The target is an S-protein homolog from the oak Quercus lobata, one of a family of small plant proteins named for their likeness to the S-protein of poppy self-incompatibility. The sequence used may be a single domain of it.

Target sequence: MNAEADEFEVHNLATRTSKINVTCANSFTDFPSFFIGYAEKHVFEIENANANINCFFRWTGVIHKFQIYDVERDQCVTCIWNLKANGPCFQDQLRGGEKCYDWYS

The binder is a minibinder, a small designed protein of 81 residues, and this was the first working design:

Starting design: NSGLSYTVNMSIPDPELADKILKFLRRFLKYIDEDTKDDQLKSAAESMSEDIAEEYYGGKQDFDVKVERDGDKVTVTVVQQ

Computed backbone of the complex, before any changes:
Amino acid sequence: MNAEADEFEVHNLATRTSKINVTCANSFTDFPSFFIGYAEKHVFEIENANANINCFFRWTGVIHKFQIYDVERDQCVTCIWNLKANGPCFQDQLRGGEKCYDWYS
Amino acid sequence: NSGLSYTVNMSIPDPELADKILKFLRRFLKYIDEDTKDDQLKSAAESMSEDIAEEYYGGKQDFDVKVERDGDKVTVTVVQQ
């Protein structure tokens, strides 16, 4: 059985001129909103790795949605996301490099 | 919230689900800026309400969201279809 997610690190590499607001939700956990300045990161922990996590990422003129944790897709204990203007990129801790996705919206 | 006030109305039969969606909307609306368009707000609220409900029930649920403005008052109404 592969590792279950325990914490998330979210990095703002998308915008230099504004903070990114991140607001996540699922049916199990209340997630506080937070802001990330350019080249900064925010770390949060989860208690239930059996539920997906959907988030909105907002900065000036932009509202994007992405599922930051998909129980089937993601194999990570510390799940590291580098947010870029064109999409969020998952940092591959085992092999290095990144896997980048399109924003859902 | 630069002078805007938000009211959330819900027509969601399951009170536990309604509470989960309301908690999300309160957090989301707290930091939304006044340049956010009504259609963006409607789409975001619909999309996340559907995600929360799908996970809660184990299957797809449809929502309709209406955004109404009256001066500095914005009313967001969330209806489970």
């Amino acid at each position: 059985m592969n590792a279950e997610a325990d914490e998330f690190e979210v990095h703002n590499l998308a915008t230099r001129t504004s903070k990114i607001n991140v607001t996540c939700a699922n049916s199990f956990t209340d997630f506080p909103s937070f802001f990330i300045g350019y080249a900064e990161k925010h770390v949060f922990e989860i208690e239930n790795a059996n539920a997906n996590i959907n988030c909105f990422f907002r900065w000036t003129g932009v509202i994007h949605k992405f599922q930051i944790y998909d129980v089937e897709r993601d194999q990570c204990v510390t799940c590291i996301w580098n947010l870029k203007a064109n999409g969020p990129c998952f940092q591959d801790q085992l092999r290095g490099g990144e896997k980048c996705y399109d924003w859902y919206s | 919230n630069s002078g805007l006030s938000y009211t959330v109305n819900m027509s969601i039969p399951d009170p536990e689900l309604a509470d989960k969606i309301l908690k999300f909307l309160r957090r989301f609306l707290k930091y939304i800026d006044e340049d956010t368009k009504d259609d963006q707000l409607k789409s975001a609220a619909e999309s996340m309400s559907e995600d929360i409900a799908e996970e809660y029930y184990g299957g797809k649920q449809d929502f309709d969201v209406k955004v109404e403005r009256d001066g500095d008052k914005v009313t967001v109404t969330v209806v489970q279809q």

The site lies on a face of the target built from strands and the loops beside them. The strands supply T23, A25, F35, N54, C55, F56, R58, I63 and K65, and the loops supply N26, S27, F28, D30, F31, S33 and N52. It is a mixed surface: greasy and aromatic around F56 and F35, positively charged at R58 and K65, negatively charged at D30, with exposed backbone along the S27 loop. The binder met it mainly with two helices. All structures and binding effects described here were computed, sensible guesses from a structure prediction model rather than measurements.

The first round made two replacements in the binder's second helix, M48Y/E55D. M48 had rested against the target's A25, N54, C55 and F56, while E55 had hydrogen-bonded to the backbone of S27 and touched F28. Given M48Y/E55D, the model expected binding that was greatly diminished, so the working design stayed as it was. The model could not place the mutant reliably on the target, so there were no new contacts to read. Y48 is bulkier and D55 shorter than what they replaced; either might have spoiled the fit.

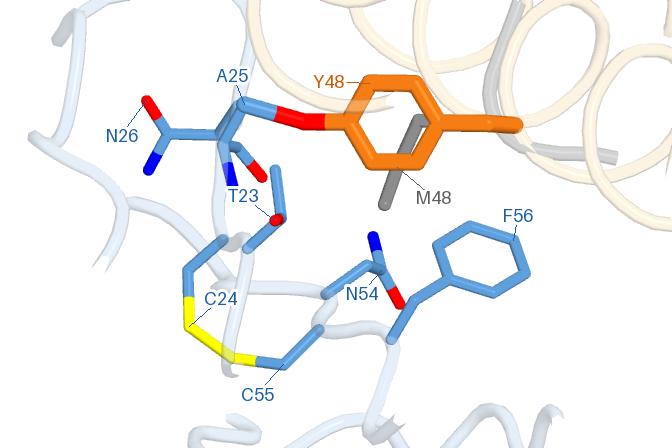
M48Y, with the old side chain in gray, the new one in orange and target residues including A25, N54, C55 and F56 in blue. Only one of the repeated predictions is pictured each time, with dashes for its possible hydrogen bonds; only those that persist from model to model count as bonds in the text.

The next round changed one residue of the first helix, F24L. F24 had sat against the target's T23, A25 and F56. The F24L mutant was predicted to bind the target less avidly than the working design, which was therefore kept. L24 still reached A25 but lost T23 and F56, probably because leucine is smaller than phenylalanine and has no aromatic ring to set against F56.

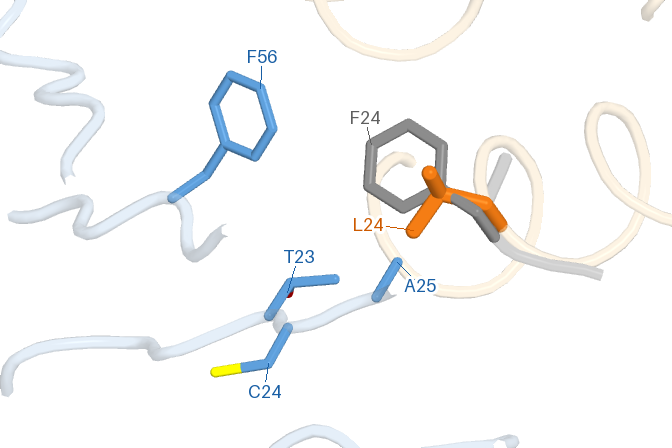
F24L beside the target's T23, C24, A25 and F56.

Then came K20L/I32V. K20, on the first helix, had hydrogen-bonded to the backbone of the target's S27; I32, in the loop after that helix, had lain against R58. As a result of K20L/I32V, a great deal of predicted affinity toward the target was lost, and neither replacement was carried forward. No dependable arrangement of the two chains emerged. Leucine cannot make K20's hydrogen bond, which may have contributed, but the pair leaves the blame undivided.

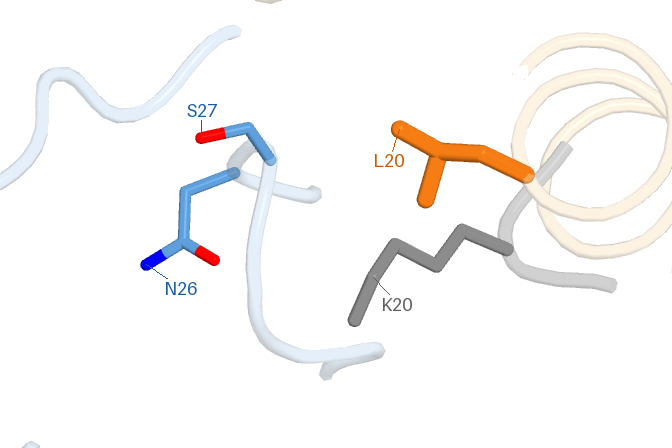
K20L near the target's N26 and S27.

Another round paired two first-helix replacements, F24S/Y31W. F24 had its contacts with T23, A25 and F56, and Y31 touched S33 and F35 while its backbone hydrogen-bonded to R58. Given F24S/Y31W, the model expected much weaker binding, and the working design was unchanged. Again the predicted placement was too uncertain to interpret. Serine offers little nonpolar surface for F56, a plausible cost, though the larger W31 could equally have been at fault.

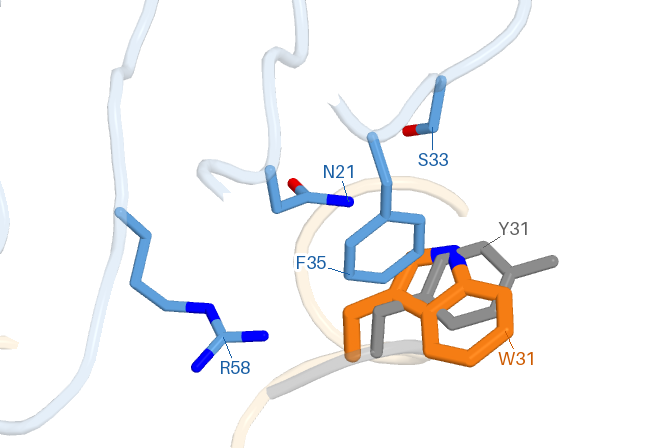
Y31W near the target's N21, S33, F35 and R58.

The second helix was altered next, with A44L/E55I. The small A44 had touched the target's F56, and E55 had held the S27 backbone and touched F28. The A44L/E55I mutant was predicted to bind the target far less avidly than the working design, so both replacements were dropped. With no trustworthy pose, the contacts could not say why. I55 cannot hydrogen-bond through its side chain as E55 did, but L44 also added bulk.

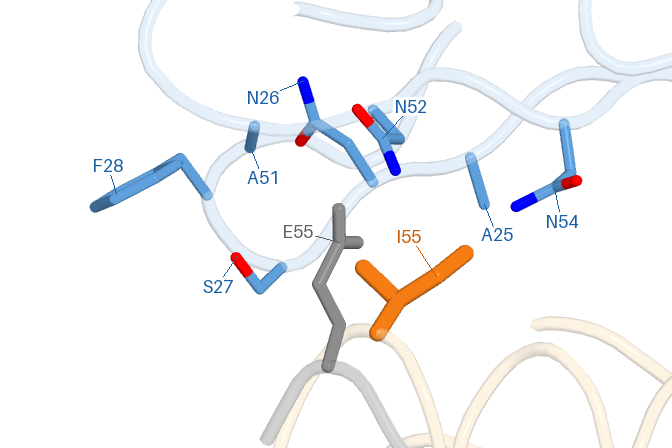
E55I near the target's S27, F28, A51 and N52.

K20R/S47T followed. K20 had its hydrogen bond to the S27 backbone, and S47, on the second helix, had hydrogen-bonded to the target's K65. As a result of K20R/S47T, predicted affinity toward the target was lost, by a moderate amount, and the working design stood. R20 gained contacts with N26 and F28 and a salt bridge with D30, while T47 still touched K65 without the hydrogen bond. These mixed changes do not clearly explain the decline.

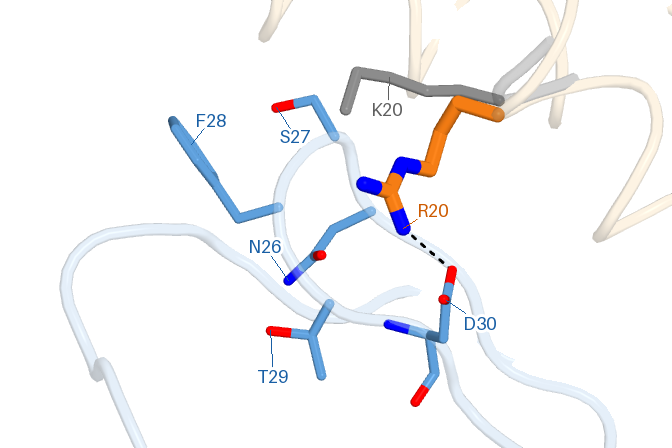
K20R near the target's N26, S27, F28 and D30.

Next, E55K was tested alone. E55 was still the residue bonded to the S27 backbone and resting on S27 and F28. Given E55K, the model expected severely diminished binding, and E55 was retained. It found no convincing way to dock the mutant. Reversing the charge at a position where an acid had bonded to the loop is a likely cause.

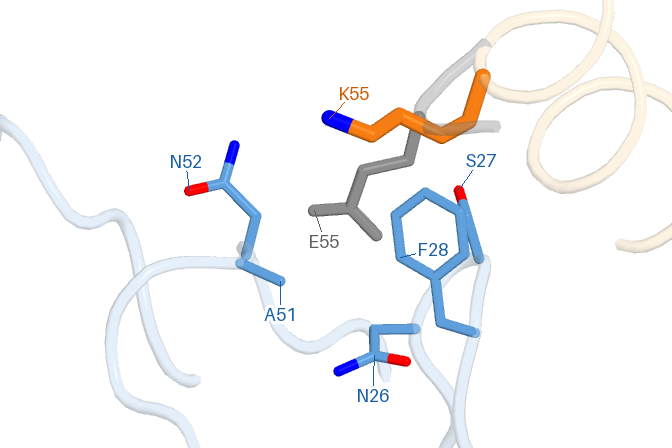
E55K near the target's N26, S27, F28, A51 and N52.

D51Q was also a single replacement in the second helix. D51 had touched the target's N54 and formed a salt bridge with K65. The D51Q mutant was predicted to bind the target far less avidly than the working design, and D51 remained. Q51 kept N54 but not the salt bridge: glutamine is polar but uncharged, so it could not pair with K65 as the acid had.

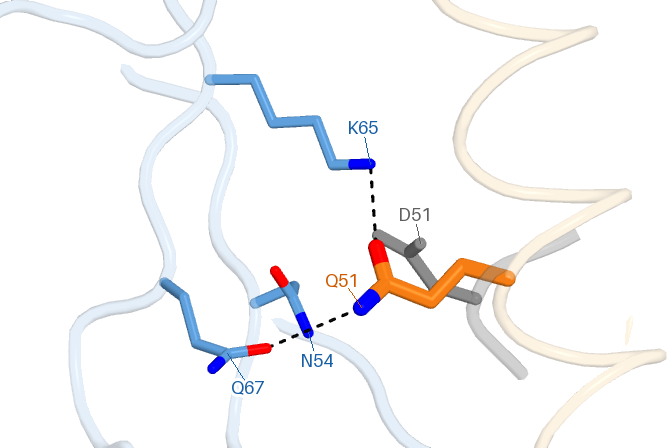
D51Q near the target's N54, K65 and Q67.

F24L then returned with a partner, as F24L/Q40T. F24 had its usual contacts with T23, A25 and F56, while Q40, on the second helix, had only grazed I63. As a result of F24L/Q40T, predicted affinity toward the target was lost by a wide margin, and the working design held. T40 rested on I63, but L24 kept only A25, and M48 let go of A25, N54 and C55. Since F24L alone had cost less, Q40T appeared to offer no rescue.

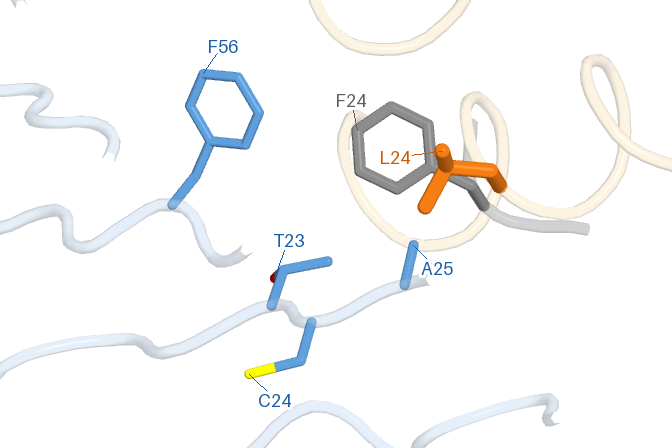
F24L, from the pair F24L/Q40T, near the target's T23, C24, A25 and F56.

The loop position came up again, this time alone, as I32D. I32 had lain against the target's R58. Given I32D, the model expected improved binding, and D32 became part of the working design. D32 made only marginal contact with R58, while Q40 now rested on I63. A negative charge near the positive R58 probably suits this spot better than a greasy side chain.

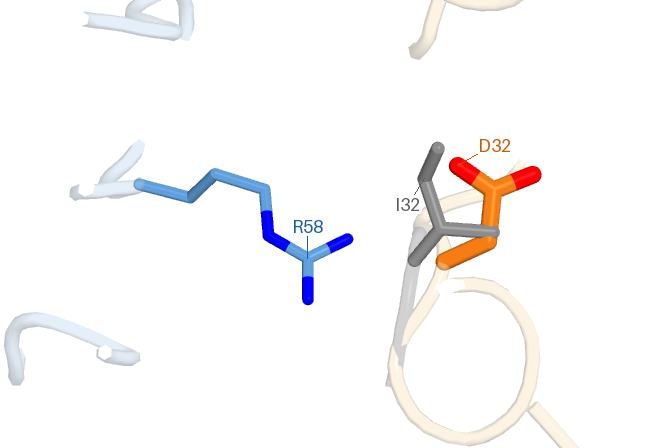
I32D near the target's R58.

From this new working design came R27L/M48A. R27, on the first helix, touched the target's D30 and F31 and formed a salt bridge with D30; M48 covered A25, N54, C55 and F56. The R27L/M48A mutant was predicted to bind the target far less avidly than the working design, which did not change. L27 merely brushed T23, and A48 kept only F56. Leucine cannot pair with D30 and alanine is much smaller than methionine, so both may have contributed.

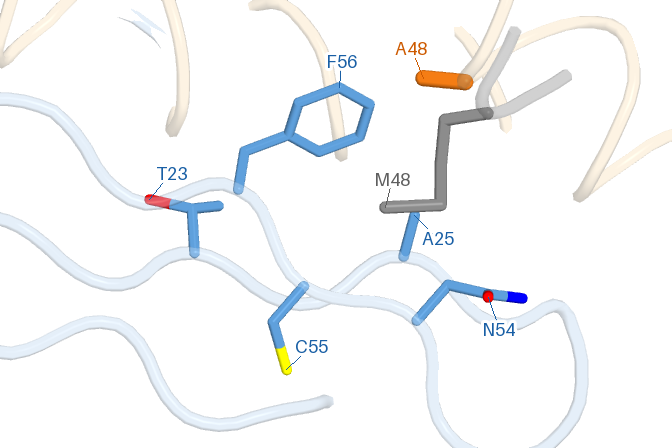
M48A near the target's T23, A25, N54, C55 and F56.

R27 was replaced differently in R27N/A44V. R27 had its contacts with D30 and F31, and A44 touched F56. As a result of R27N/A44V, predicted affinity toward the target was gained, and both replacements entered the working design. N27 hydrogen-bonded to the F31 backbone, V44 still met F56, and K20 now formed a salt bridge with D30. Valine's larger nonpolar surface may suit F56, but the pair does not show which replacement helped.

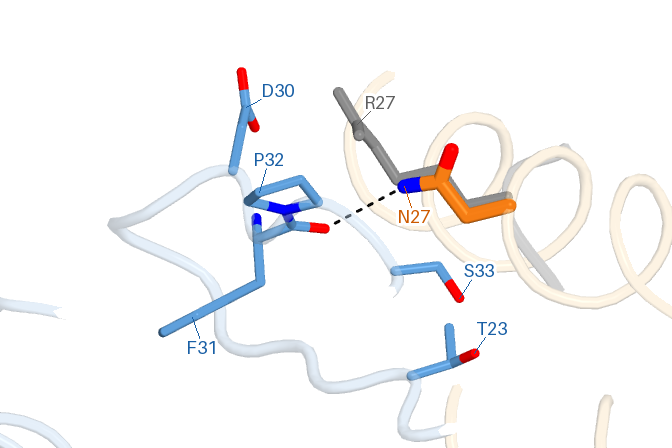
R27N near the target's D30, F31 and S33.

F28L was next. F28, on the first helix, touched the target's T23, F56 and R58, and its backbone hydrogen-bonded to R58. Given F28L, the model expected sharply diminished binding, so F28 stayed. The binder shifted on the target; L28 met F56 and I63, but the contacts with T23 and R58 were gone. Leucine's smaller, non-aromatic side chain probably filled the site poorly.

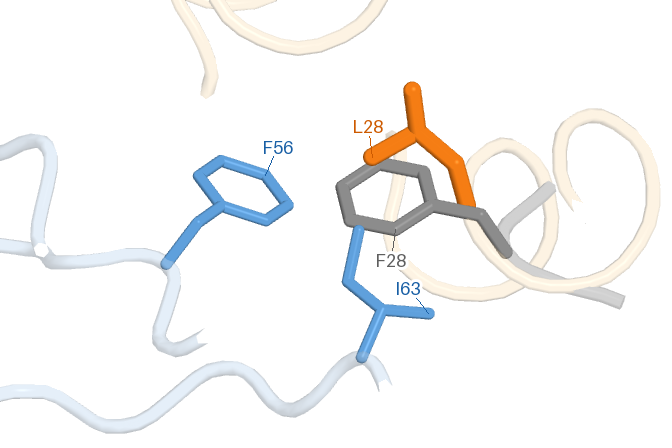
F28L near the target's F56 and I63, with the old binder laid onto the new pose.

Y31F removed just a hydroxyl group. Y31 rested on the target's S33 and F35. The Y31F mutant was predicted to bind the target about as well as the working design, which kept its tyrosine. F31 touched the same two residues, suggesting that the aromatic ring matters here more than the hydroxyl.

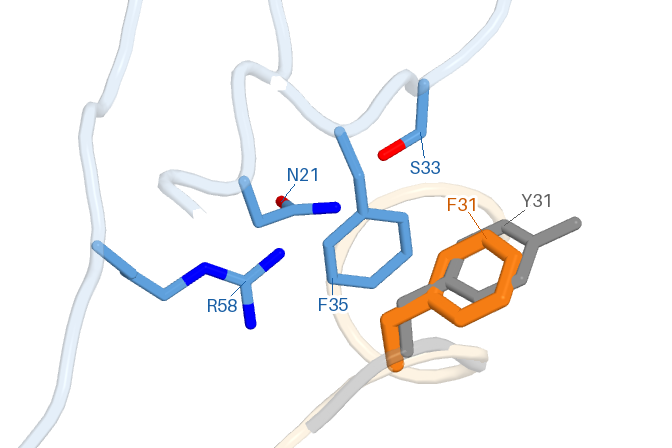
Y31F near the target's N21, S33, F35 and R58.

K30Q fell on the first helix at a residue with no steady contact with the target. As a result of K30Q, predicted affinity toward the target was neither gained nor lost to any clear degree, and K30 was kept. Q30 made no steady contact either, which probably explains the small effect.

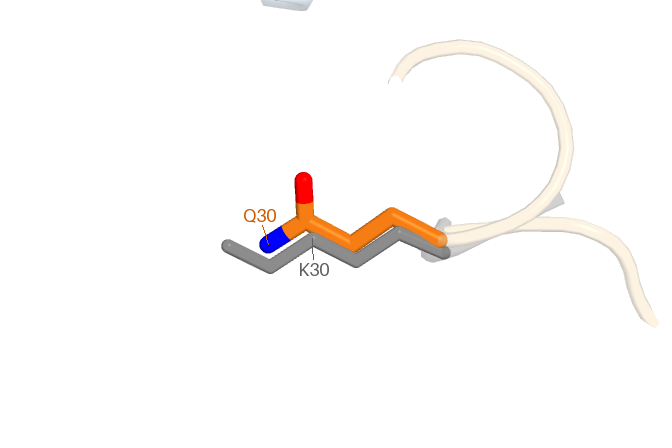
K30Q, with no target residue close enough to be drawn.

F28I/Y31H changed two aromatic residues together. F28 touched T23, F56 and R58, and Y31 touched S33 and F35. Given F28I/Y31H, the model expected diminished binding, and neither replacement was adopted. I28 kept T23, R58 and the backbone hydrogen bond but lost F56; H31 kept F35 but lost S33. Losing the aromatic ring at F56 is a reasonable suspect, though H31 may share the cost.

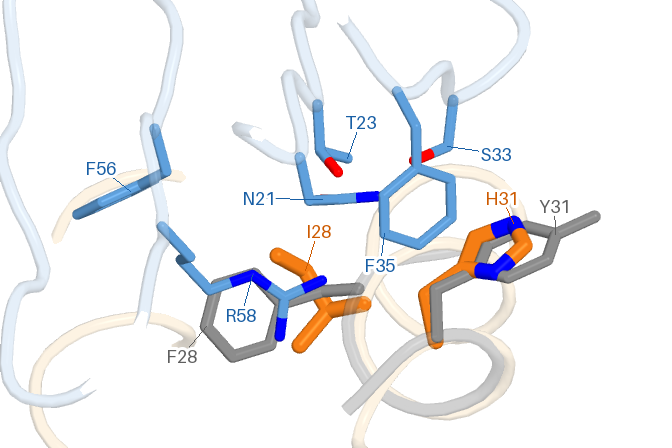
F28I/Y31H near the target's T23, S33, F35, F56 and R58.

K23S/Y31F joined a new replacement to an earlier one. K23, on the first helix, formed a salt bridge with the target's D30, while Y31 held S33 and F35. The K23S/Y31F mutant was predicted to bind the target much as the working design did, and the latter was left alone. S23 hydrogen-bonded to D30, and F31 kept both of its contacts. A small polar residue seemed an adequate stand-in for lysine.

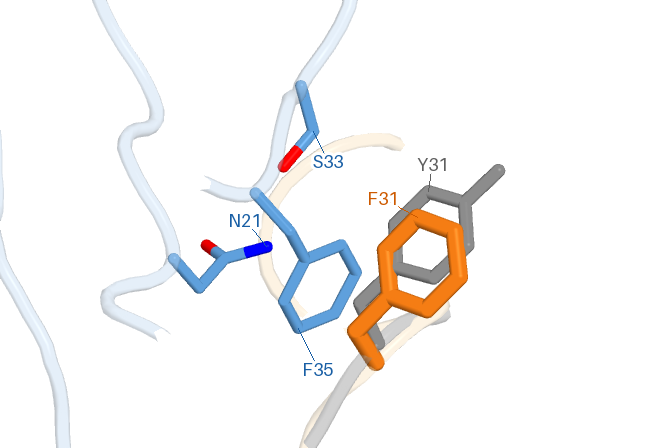
Y31F, from the pair K23S/Y31F, near the target's N21, S33 and F35.

K23S was then made alone, again removing the lysine paired with D30. As a result of K23S, predicted affinity toward the target was neither gained nor lost appreciably, and K23 stayed. S23 scarcely reached D30. The salt bridge from K20 to the same aspartate may have made K23's charge dispensable.

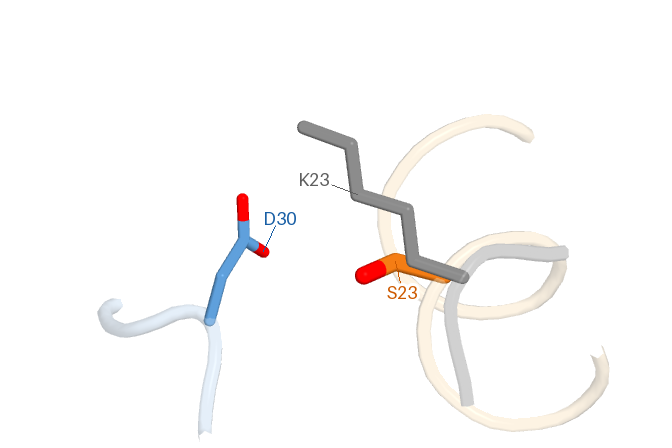
K23S near the target's D30.

That left the design carrying I32D, R27N and A44V as the overall best, predicted to bind far better than the starting design, with a confidently modelled interface.

Final design: NSGLSYTVNMSIPDPELADKILKFLRNFLKYDDEDTKDDQLKSVAESMSEDIAEEYYGGKQDFDVKVERDGDKVTVTVVQQ

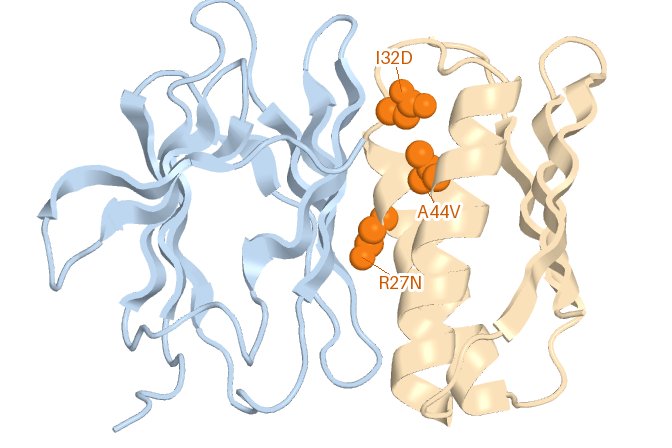
The whole final complex, with the target in pale blue, the binder in pale orange and the side chains that differ from the start as orange spheres.

What does this target want from a binder? The predictions favor an aromatic core on the first helix. Phenylalanine at 24 and 28 suits the patch around the target's T23 and F56, and leucine was a poor substitute at either position. At 31, tyrosine and phenylalanine served equally well against S33 and F35; tryptophan and histidine appeared only in losing pairs, so their own effects remain open.

On the second helix, the predictions favor acids at 51 and 55. D51 pairs with the target's K65, and removing its charge was costly. E55 bonds to the S27 loop, and lysine there was very damaging; aspartate and isoleucine also fell in losing pairs, but neither was tested alone. M48 covers A25, N54, C55 and F56, and is best kept provisionally, since tyrosine and alanine were tried only alongside other changes.

Near R58, aspartate at 32 is favored over isoleucine. Asparagine at 27 and valine at 44 are favored as a pair, with their separate shares unknown. K20 is worth keeping for its pairing with D30, though its replacements were never isolated. Positions 23 and 30 look tolerant, and so offer room for changes made for other reasons. Above all, the predictions advise against shrinking the aromatic residues that face F56, and against neutralizing the acid that faces K65 or reversing the one that holds the S27 loop.